# Design review: an antibody Fv against an Umbelopsis DUF952 protein

The starting design is an antibody Fv set against strands, helices and loops of a DUF952 domain-containing protein from Umbelopsis.

Target: MVDQAYLYKIILPDSAFIEQSPASQFEPTPFDVASGFVHLSTAQQTPNTANRFFSSNEAIWVLKIKSAHIASNIKWEMVTHSDDGSNDSFPHLFGTFSVADVADVAKLNKAEDGTWVFPQGWLQ

Starting design: VH: QVQLQQSGTELVMPGASVKMSCKASGYTFTDYYIHWVKQRPGQGLEWIGSIDVEDGDTSHNEKFKGKATLTVDESSSTAYMQLSSLTSEDSAVYFCSRSRLLRFGMEYWGQGTSVTVSS VL: DIVLTQSPAILSVSPGERVSFSCRASQNVSYSLHWYQQRTNESPRLIIKYANELASGIPSRFSGSGSGTDFTLSINSVESEDIADYYCQQTFSSSSTFGGGTKLELK

A model of the two together, with the target as the first chain:
């Protein structure tokens, strides 16, 4: 496993969570609940995850999370994508995170080619 | 409720340094970023830098690296900015402001500290 | 650095008119564009965050739109207390920048 300083959660625009108190916990998405864990991505995985699963959305928020704060509840599990058979090891959070664990947030739009635009150097 | 109270007017000589303060009240100081913004008389706003109060990490406008030093004192809920090697270009009003995260809008602002650099 | 160009430099309007402020970014800043109002001898005041979200305590006559490089602040019926300078700010890059401002005045 390669150490990651940050892990990323892609959500639909909703400033209500991040403006809550530091102790407020992220409510797992319906997909997370169905999976039994909160889906996270590495910096390297985040653009592909956004393009694969959020292609129909006009805007997304990406939460940059301090991995050290949540590390004890992360399991790295192999996922094989059913649409093309690709696989990779993804960080699955068995638990949740709080506002205090979030280091930064980006609200993103798409480029003309339909891919998501990230600030240069933001994914670390 | 939320207040950012800035220190008073500074009259200083060229080449000197000045340190101004921004005292926070009405909220948990360590939960927010403090930003510093310059405004010359009759002109627009210019971002100087920001500090994460919790861990002291700073970000600076490249123009102000070496010019502005940002610090915090958690025990007094006070942020500081020191300007060094003052010239007439540094004569301005300096605002502090806060935001929840670095890249959020600046929700609350101090009243400003006027600095005049005179020969 | 990302340059924000505000136009026009001055807007002169009558009370009750709709007015729009333009901010153009030199490169894509997504939704990371905020608007501030500054009345004479006052501190700036956040009015729109993330391009289109109304800040707390700001009247609903203010609105924002746009993403990427073209952004608009609108006041649907100007009131006398709206006389101020208006600035846009991008926070997309790690080096935040402000536009040059647009002055709103009443005729």
């Amino acid at each position: 496993m390669v150490d990651q300083a940050y892990l990323y959660k892609i959500i639909l625009p909703d400033s209500a969570f991040i403006e809550q108190s530091p102790a407020s916990q992220f409510e797992p998405t319906p997909f997370d609940v169905a999976s039994g864990f909160v889906h996270l991505s590495t910096a390297q995985q985040t653009p592909n995850t956004a393009n694969r699963f959020f292609s129909s959305n006009e805007a997304i928020w990406v939460l940059k999370i301090k991995s050290a704060h949540i590390a004890s509840n992360i399991k790295w599990e192999m996922v094989t994508h059913s649409d093309d058979g690709s696989n990779d090891s993804f960080p699955h959070l068995f638990g949740t995170f709080s506002v205090a664990d979030v280091a930064d947030v980006a609200k993103l739009n798409k480029a003309e080619d339909g891919t998501w635009v990230f600030p240069q150097g933001w994914l670390q | 409720q939320v207040q950012l109270q800035q220190s008073g007017t500074e009259l200083v000589m060229p080449g000197a340094s000045v340190k101004m303060s921004c005292k926070a009240s009405g909220y948990t100081f360590t939960d927010y970023y403090i930003h510093w913004v310059k405004q010359r008389p009759g002109q627009g706003l210019e971002w100087i830098g920001s500090i994460d109060v919790e861990d002291g990490d700073t970000s600076h406008n490249e123009k102000f690296k070496g010019k502005a030093t940002l610090t915090v004192d958690e025990s007094s809920s006070t942020a500081y900015m020191q300007l060094s090697s003052l010239t007439s270009e540094d004569s301005a009003v300096y605002f502090c402001s806060r935001s929840r995260l670095l890249r959020f809008g600046m929700e609350y602002w101090g009243q400003g500290t006027s600095v005049t650099v005179s020969s | 650095d990302i340059v924000l160009t505000q136009s026009p430099a001055i807007l002169s309007v009558s009370p009750g008119e709709r007015v729009s402020f333009s901010c153009r970014a030199s490169q894509n800043v997504s939704y990371s564009l905020h608007w501030y109002q500054q009345r004479t001898n006052e501190s700036p005041r956040l009015i729109i965050k993330y391009a289109n979200e109304l800040a707390s305590g700001i009247p609903s006559r203010f609105s924002g739109s746009g993403s990427g490089t073209d952004f608009t602040l609108s006041i649907n019926s100007v009131e006398s207390e709206d006389i101020a300078d208006y600035y846009c700010q991008q926070t997309f890059s790690s080096s935040s920048t402000f536009g040059g401002g647009t002055k709103l005045e009443l005729k």

Binder residues carry H: (heavy) or L: (light), numbered sequentially along each chain; target residues have no prefix. CDR-H3 lies against Ile18, Asp104 and Val105, CDR-L1 follows Lys107 to Asn109, and CDR-L3 reaches Pro119. All structures and mutation effects here are computed predictions, not measurements. Each round mutates the incumbent, the best design so far.

## The Pro119 loop and the central strand

Round 1 puts valine in place of L:Phe92, which rests on Pro119. The predicted effect on binding, judged against the incumbent, is a reduction. Valine still meets Pro119, but probably covers it less fully than a ring.

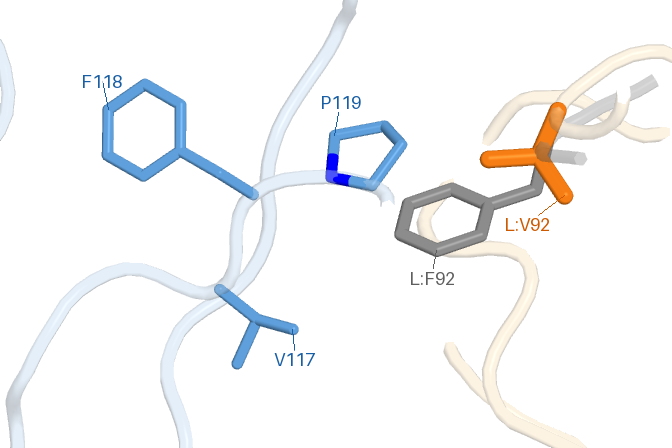
Valine in place of L:Phe92, with the old side chain gray, the new one orange and target Val117, Phe118 and Pro119 blue. Dashes in these pictures mark polar contacts in a single prediction; the text goes by what most predictions agree on, which may be fewer bonds.

Round 2 tries glutamate in place of H:Arg103, which pairs with Asp104 and touches Trp122, and asparagine in place of L:Tyr31, which lies across Ala59 and Lys107 to Asn109. Versus the incumbent, the variant is predicted to bind far worse. No reliable pose emerges. Repulsion from Asp104 and lost aromatic packing are both plausible causes.

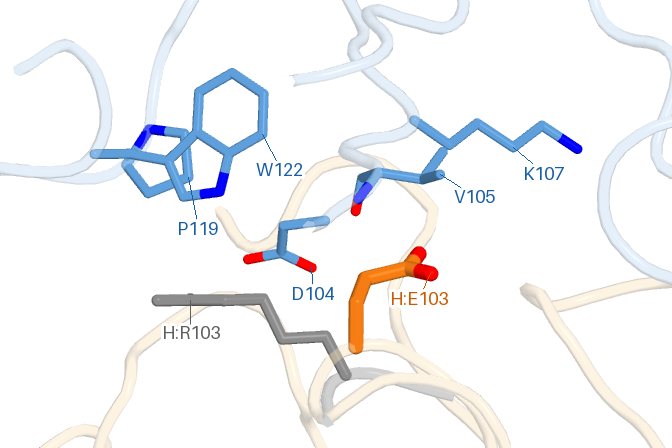
Glutamate in place of H:Arg103, overlaid on the earlier pose near Asp104 and Trp122.

## The edges of the site

Round 3 puts histidine in place of H:Asp31, which touches Pro22. Binding is expected to stay about level with the incumbent, which is retained. Histidine keeps the contact, suggesting that it needs no negative charge.

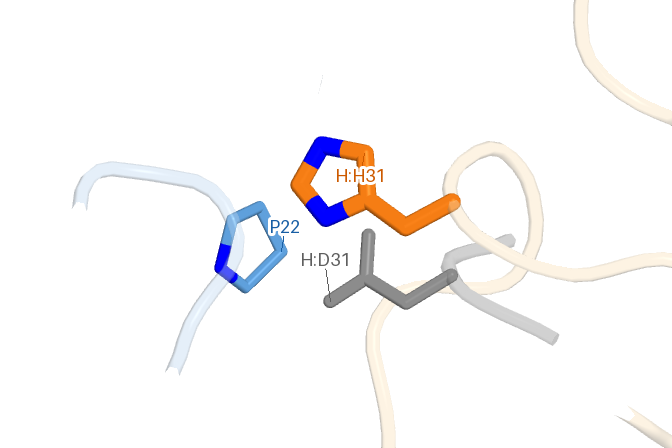
Histidine in place of H:Asp31, beside Pro22.

Round 4 combines glutamine in place of H:Asp31, on Pro22, with proline in place of L:Tyr50, on Lys107. The modelled effect is a reduction in binding. Both contacts persist and the proline backbone hydrogen-bonds to Lys107, but L:Tyr31 leaves Ala59. Proline may disturb the neighbouring packing, though neither mutation is isolated.

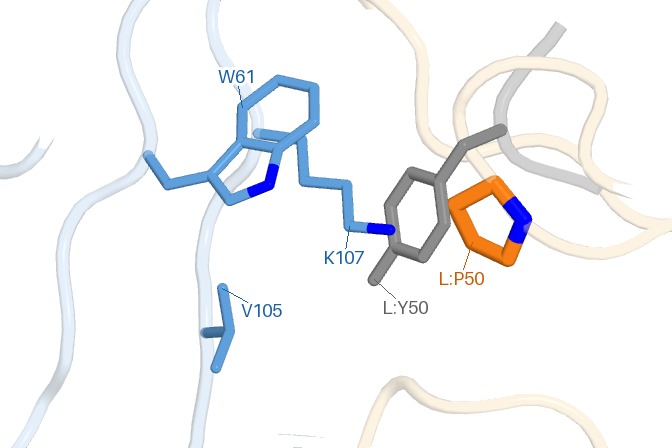
Proline in place of L:Tyr50, near Trp61, Val105 and Lys107.

Round 5 tries tyrosine in place of L:Phe92, the partner of Pro119. Versus the incumbent, it is predicted to bind worse. Pro119 stays in contact, so the contacts leave this unexplained; perhaps the hydroxyl suits the nonpolar patch poorly.

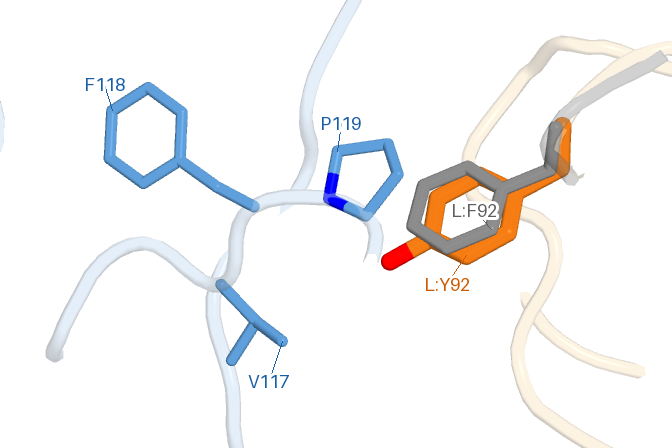
Tyrosine in place of L:Phe92, beside Val117, Phe118 and Pro119.

Round 6 puts phenylalanine in place of H:Leu102, which has no lasting target contact, and glycine in place of L:Ser30, which touches Leu108 and hydrogen-bonds to Asn109. Binding is expected to increase, and both mutations are carried forward. Neither new residue makes much contact, but L:Tyr31 gains a backbone-to-backbone hydrogen bond with Lys107, and L:Asn28 reaches Val117. Glycine may let CDR-L1 settle against the strand, although the credit belongs to the pair.

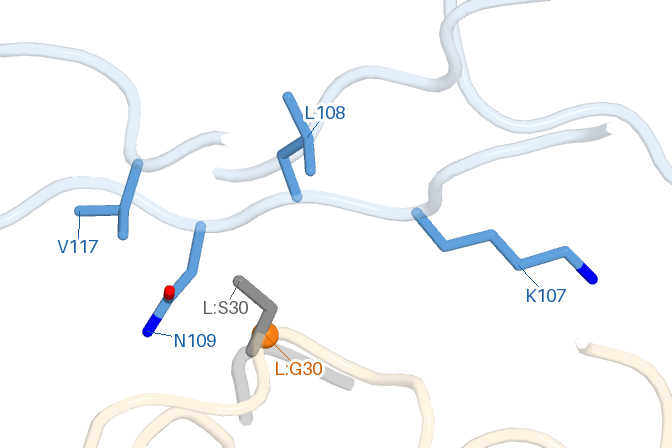
Glycine in place of L:Ser30, near Lys107, Leu108, Asn109 and Val117.

## The Val117 to Pro119 patch

Round 7 tries glutamine in place of L:Phe92, which now spans Val117, Phe118 and Pro119. Judged against the new incumbent, the computed effect is a reduction in binding. Glutamine retains only Pro119, consistent with this patch preferring a broad, nonpolar ring.

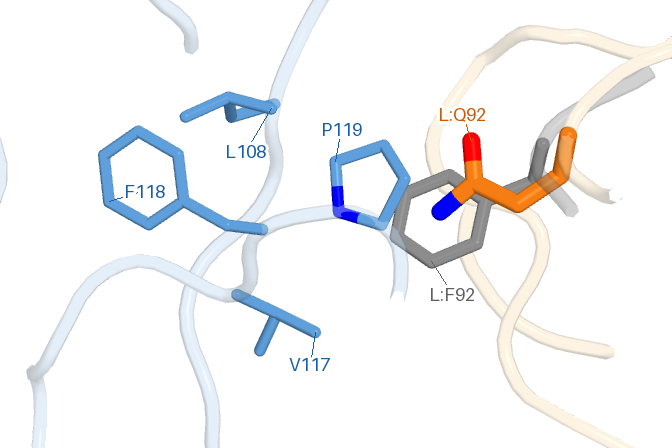
Glutamine in place of L:Phe92, facing Val117, Phe118 and Pro119.

Round 8 pairs aspartate in place of L:Lys49, a framework residue salt-bridged to Glu19, with leucine in place of L:Phe92, on Val117 to Pro119. Versus the incumbent, predicted binding is far worse. The binder cannot be placed with confidence. Aspartate may repel Glu19, and leucine may cover the patch less well.

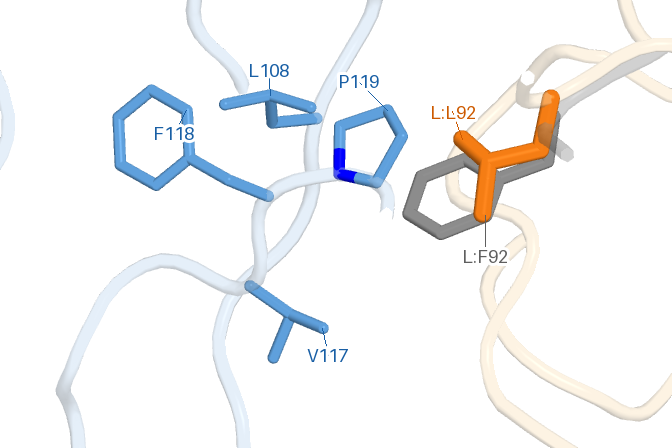
Leucine in place of L:Phe92, overlaid on the earlier pose near Val117 to Pro119.

## CDR-H3 and CDR-L1 along Val102 to Asn109

Round 9 puts phenylalanine in place of H:Leu101, which contacts Ile18 and Asp104. Binding is expected to increase greatly, and this variant becomes the incumbent. The ring lies along Val102, Ala103, Asp104 and Val105, while H:Arg103 gains Val105 and H:Phe104 gains Glu19. A larger, flatter side chain probably fits this stretch better and helps seat the loop.

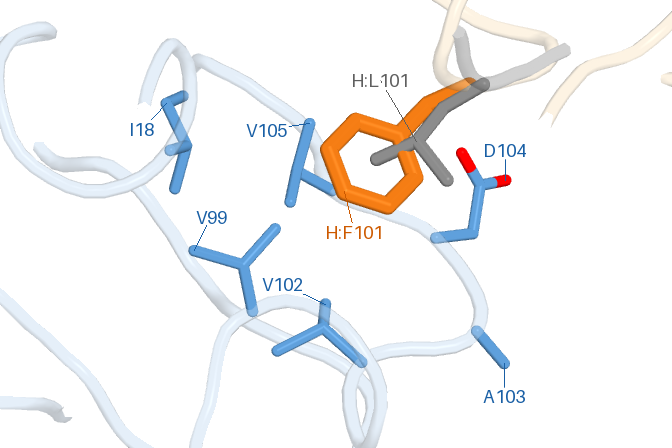
Phenylalanine in place of H:Leu101, with Ile18 and Val102 to Val105.

Round 10 tries histidine in place of H:Phe102, which grazes Asp104, and threonine in place of L:Tyr31, which covers Ala59 and Lys107 to Asn109. The predicted effect is a large reduction in binding. Histidine stays peripheral, and threonine only brushes Lys107 and Asn109. Losing the tyrosine's packing and backbone bond seems the likelier cause, though the mutations come together.

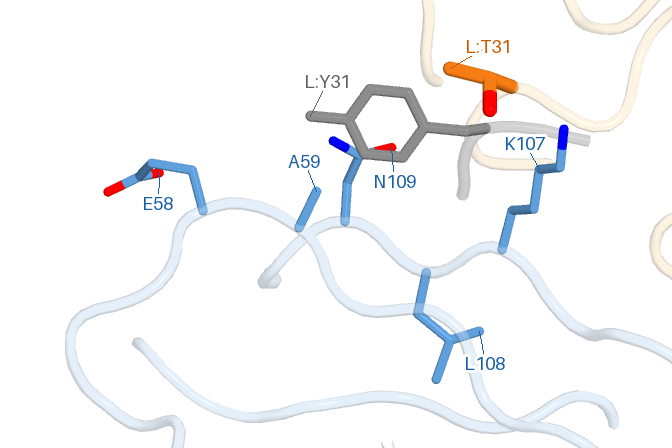
Threonine in place of L:Tyr31, near Ala59 and Lys107 to Asn109.

Round 11 combines histidine in place of H:Arg100, which skims Pro22 and Val99, with methionine in place of L:Tyr31, on Ala59 and the strand. Versus the incumbent, the pair is modelled to bind far worse. With no dependable pose, contacts cannot explain why; flexible methionine may be a poor substitute for a rigid ring.

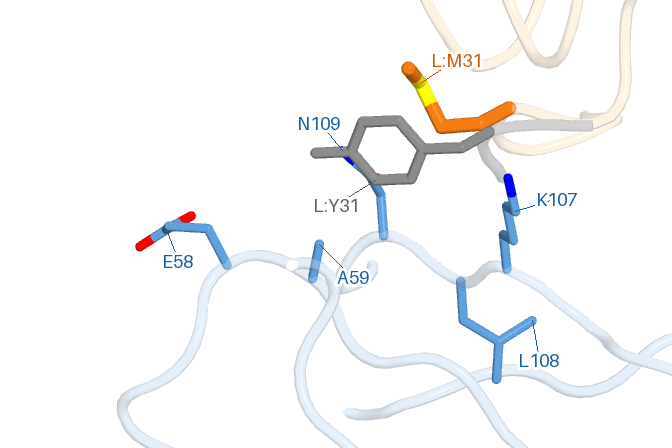
Methionine in place of L:Tyr31, with Ala59 and Lys107 to Asn109.

## The Pro22 flank, the helix and the strand

Round 12 puts tryptophan in place of both H:Asp31, on Pro22, and H:Tyr33, which just reaches Ala103. Binding is expected to stay about level, so the incumbent stands. H:Trp31 touches Pro22 and Ala100, while H:Trp33 finds no consistent partner. Extra bulk on this flank appears to add little.

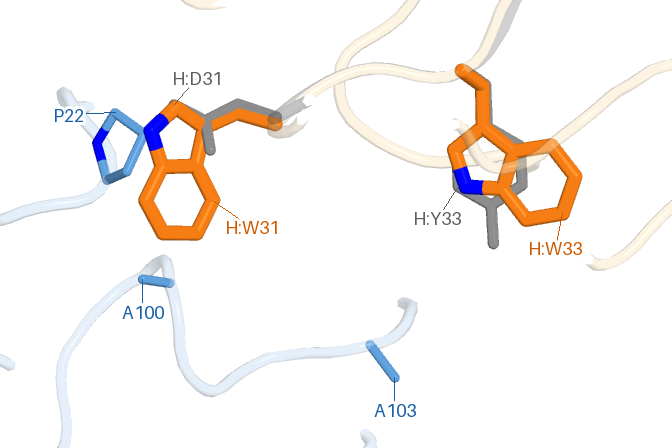
Tryptophans in place of H:Asp31 and H:Tyr33, near Pro22, Ala100 and Ala103.

Round 13 tries only histidine in place of L:Tyr31, which spans Ala59 and Lys107 to Asn109. The computed effect is a large reduction in binding. Histidine hydrogen-bonds to Asn109 but loses the packing and backbone bond, and L:Asn28 loses its hold on Asn109 and Val117. A smaller, more polar ring apparently cannot fill this site.

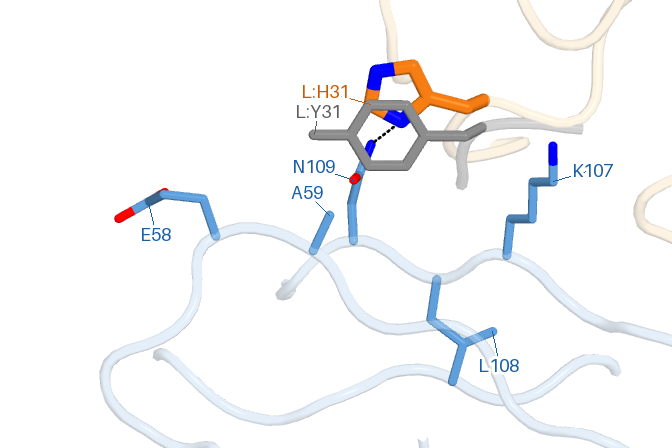
Histidine in place of L:Tyr31, beside Ala59 and Lys107 to Asn109.

Round 14 puts leucine in place of H:Arg100, loosely against Pro22 and Val99, and serine in place of H:Phe104, which contacts Ile18, Glu19, Trp61 and Val105. Versus the incumbent, the variant is predicted to bind worse. Leucine settles on Val99, but serine has no stable contact, and L:Tyr50 loses Glu19 and Trp61. Removing the ring between helix and strand probably outweighs any gain.

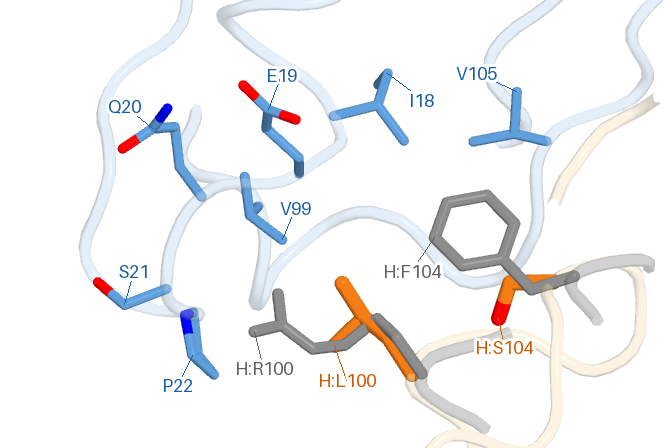
Leucine in place of H:Arg100 and serine in place of H:Phe104, near Ile18, Glu19, Pro22, Val99 and Val105.

Round 15 tries glutamate in place of L:Tyr31, which packs from Ala59 to Asn109 across the strand. Binding is expected to decrease sharply relative to the incumbent. Glutamate merely grazes Asn109. As with histidine, the likely cause is lost packing and backbone pairing, more than charge alone.

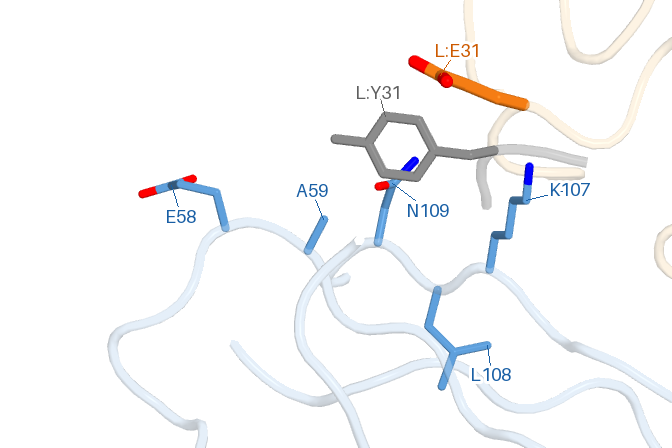
Glutamate in place of L:Tyr31, near Glu58, Ala59 and Lys107 to Asn109.

Round 16 pairs histidine in place of H:Phe101, along Val102 to Val105, with serine in place of L:Gly30, which lightly touches Lys107 and Asn109. The predicted effect is a large reduction in binding. Histidine keeps only Val102 and Val105. Serine recovers its original contacts, but the backbone bond between L:Tyr31 and Lys107 disappears. Either loss could contribute.

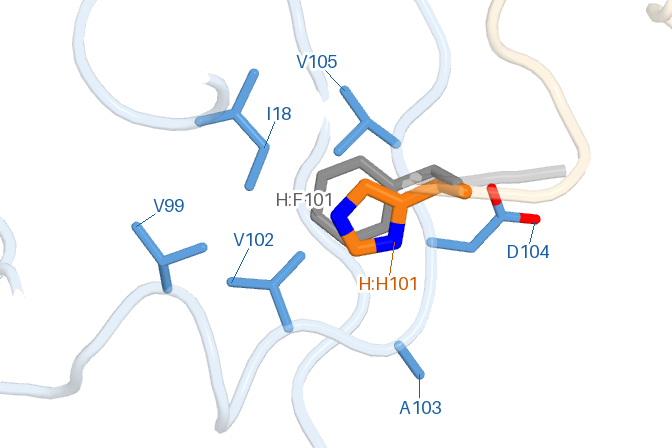
Histidine in place of H:Phe101, beside Val102 to Val105.

## The whole interface

The best design overall comes from round 9 and is predicted to bind far better than the start. It carries phenylalanine in place of both H:Leu101 and H:Leu102, and glycine in place of L:Ser30.

Final design: VH: QVQLQQSGTELVMPGASVKMSCKASGYTFTDYYIHWVKQRPGQGLEWIGSIDVEDGDTSHNEKFKGKATLTVDESSSTAYMQLSSLTSEDSAVYFCSRSRFFRFGMEYWGQGTSVTVSS VL: DIVLTQSPAILSVSPGERVSFSCRASQNVGYSLHWYQQRTNESPRLIIKYANELASGIPSRFSGSGSGTDFTLSINSVESEDIADYYCQQTFSSSSTFGGGTKLELK

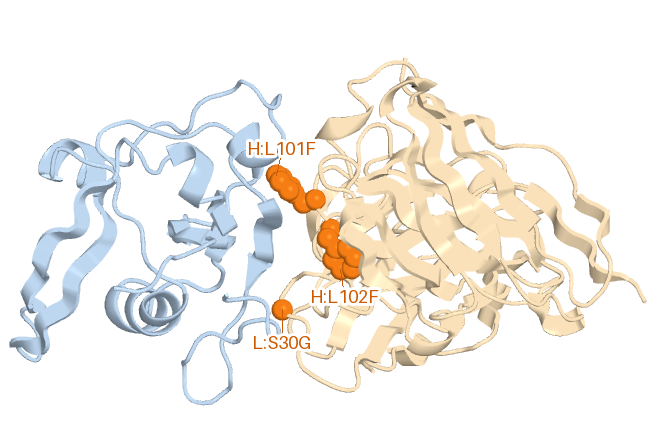
The final complex, with the target pale blue, the binder pale orange and side chains that differ from the start as orange spheres.

The predictions favor broad aromatic side chains: phenylalanine at H:101 along Val102 to Val105, tyrosine at L:31 with its backbone paired to Lys107, and phenylalanine at L:92 on Val117 to Pro119. Single mutations support each of these. Paired mutations suggest, less firmly, keeping phenylalanine at H:104, glycine at L:30, tyrosine at L:50, and positive charges at H:103 and L:49 opposite Asp104 and Glu19. The contribution of H:Phe102 is unresolved, and H:31 appears tolerant. The predictions argue against smaller side chains at the main aromatic positions, added polarity at L:92, even a hydroxyl, and probably acidic residues facing Asp104 or Glu19.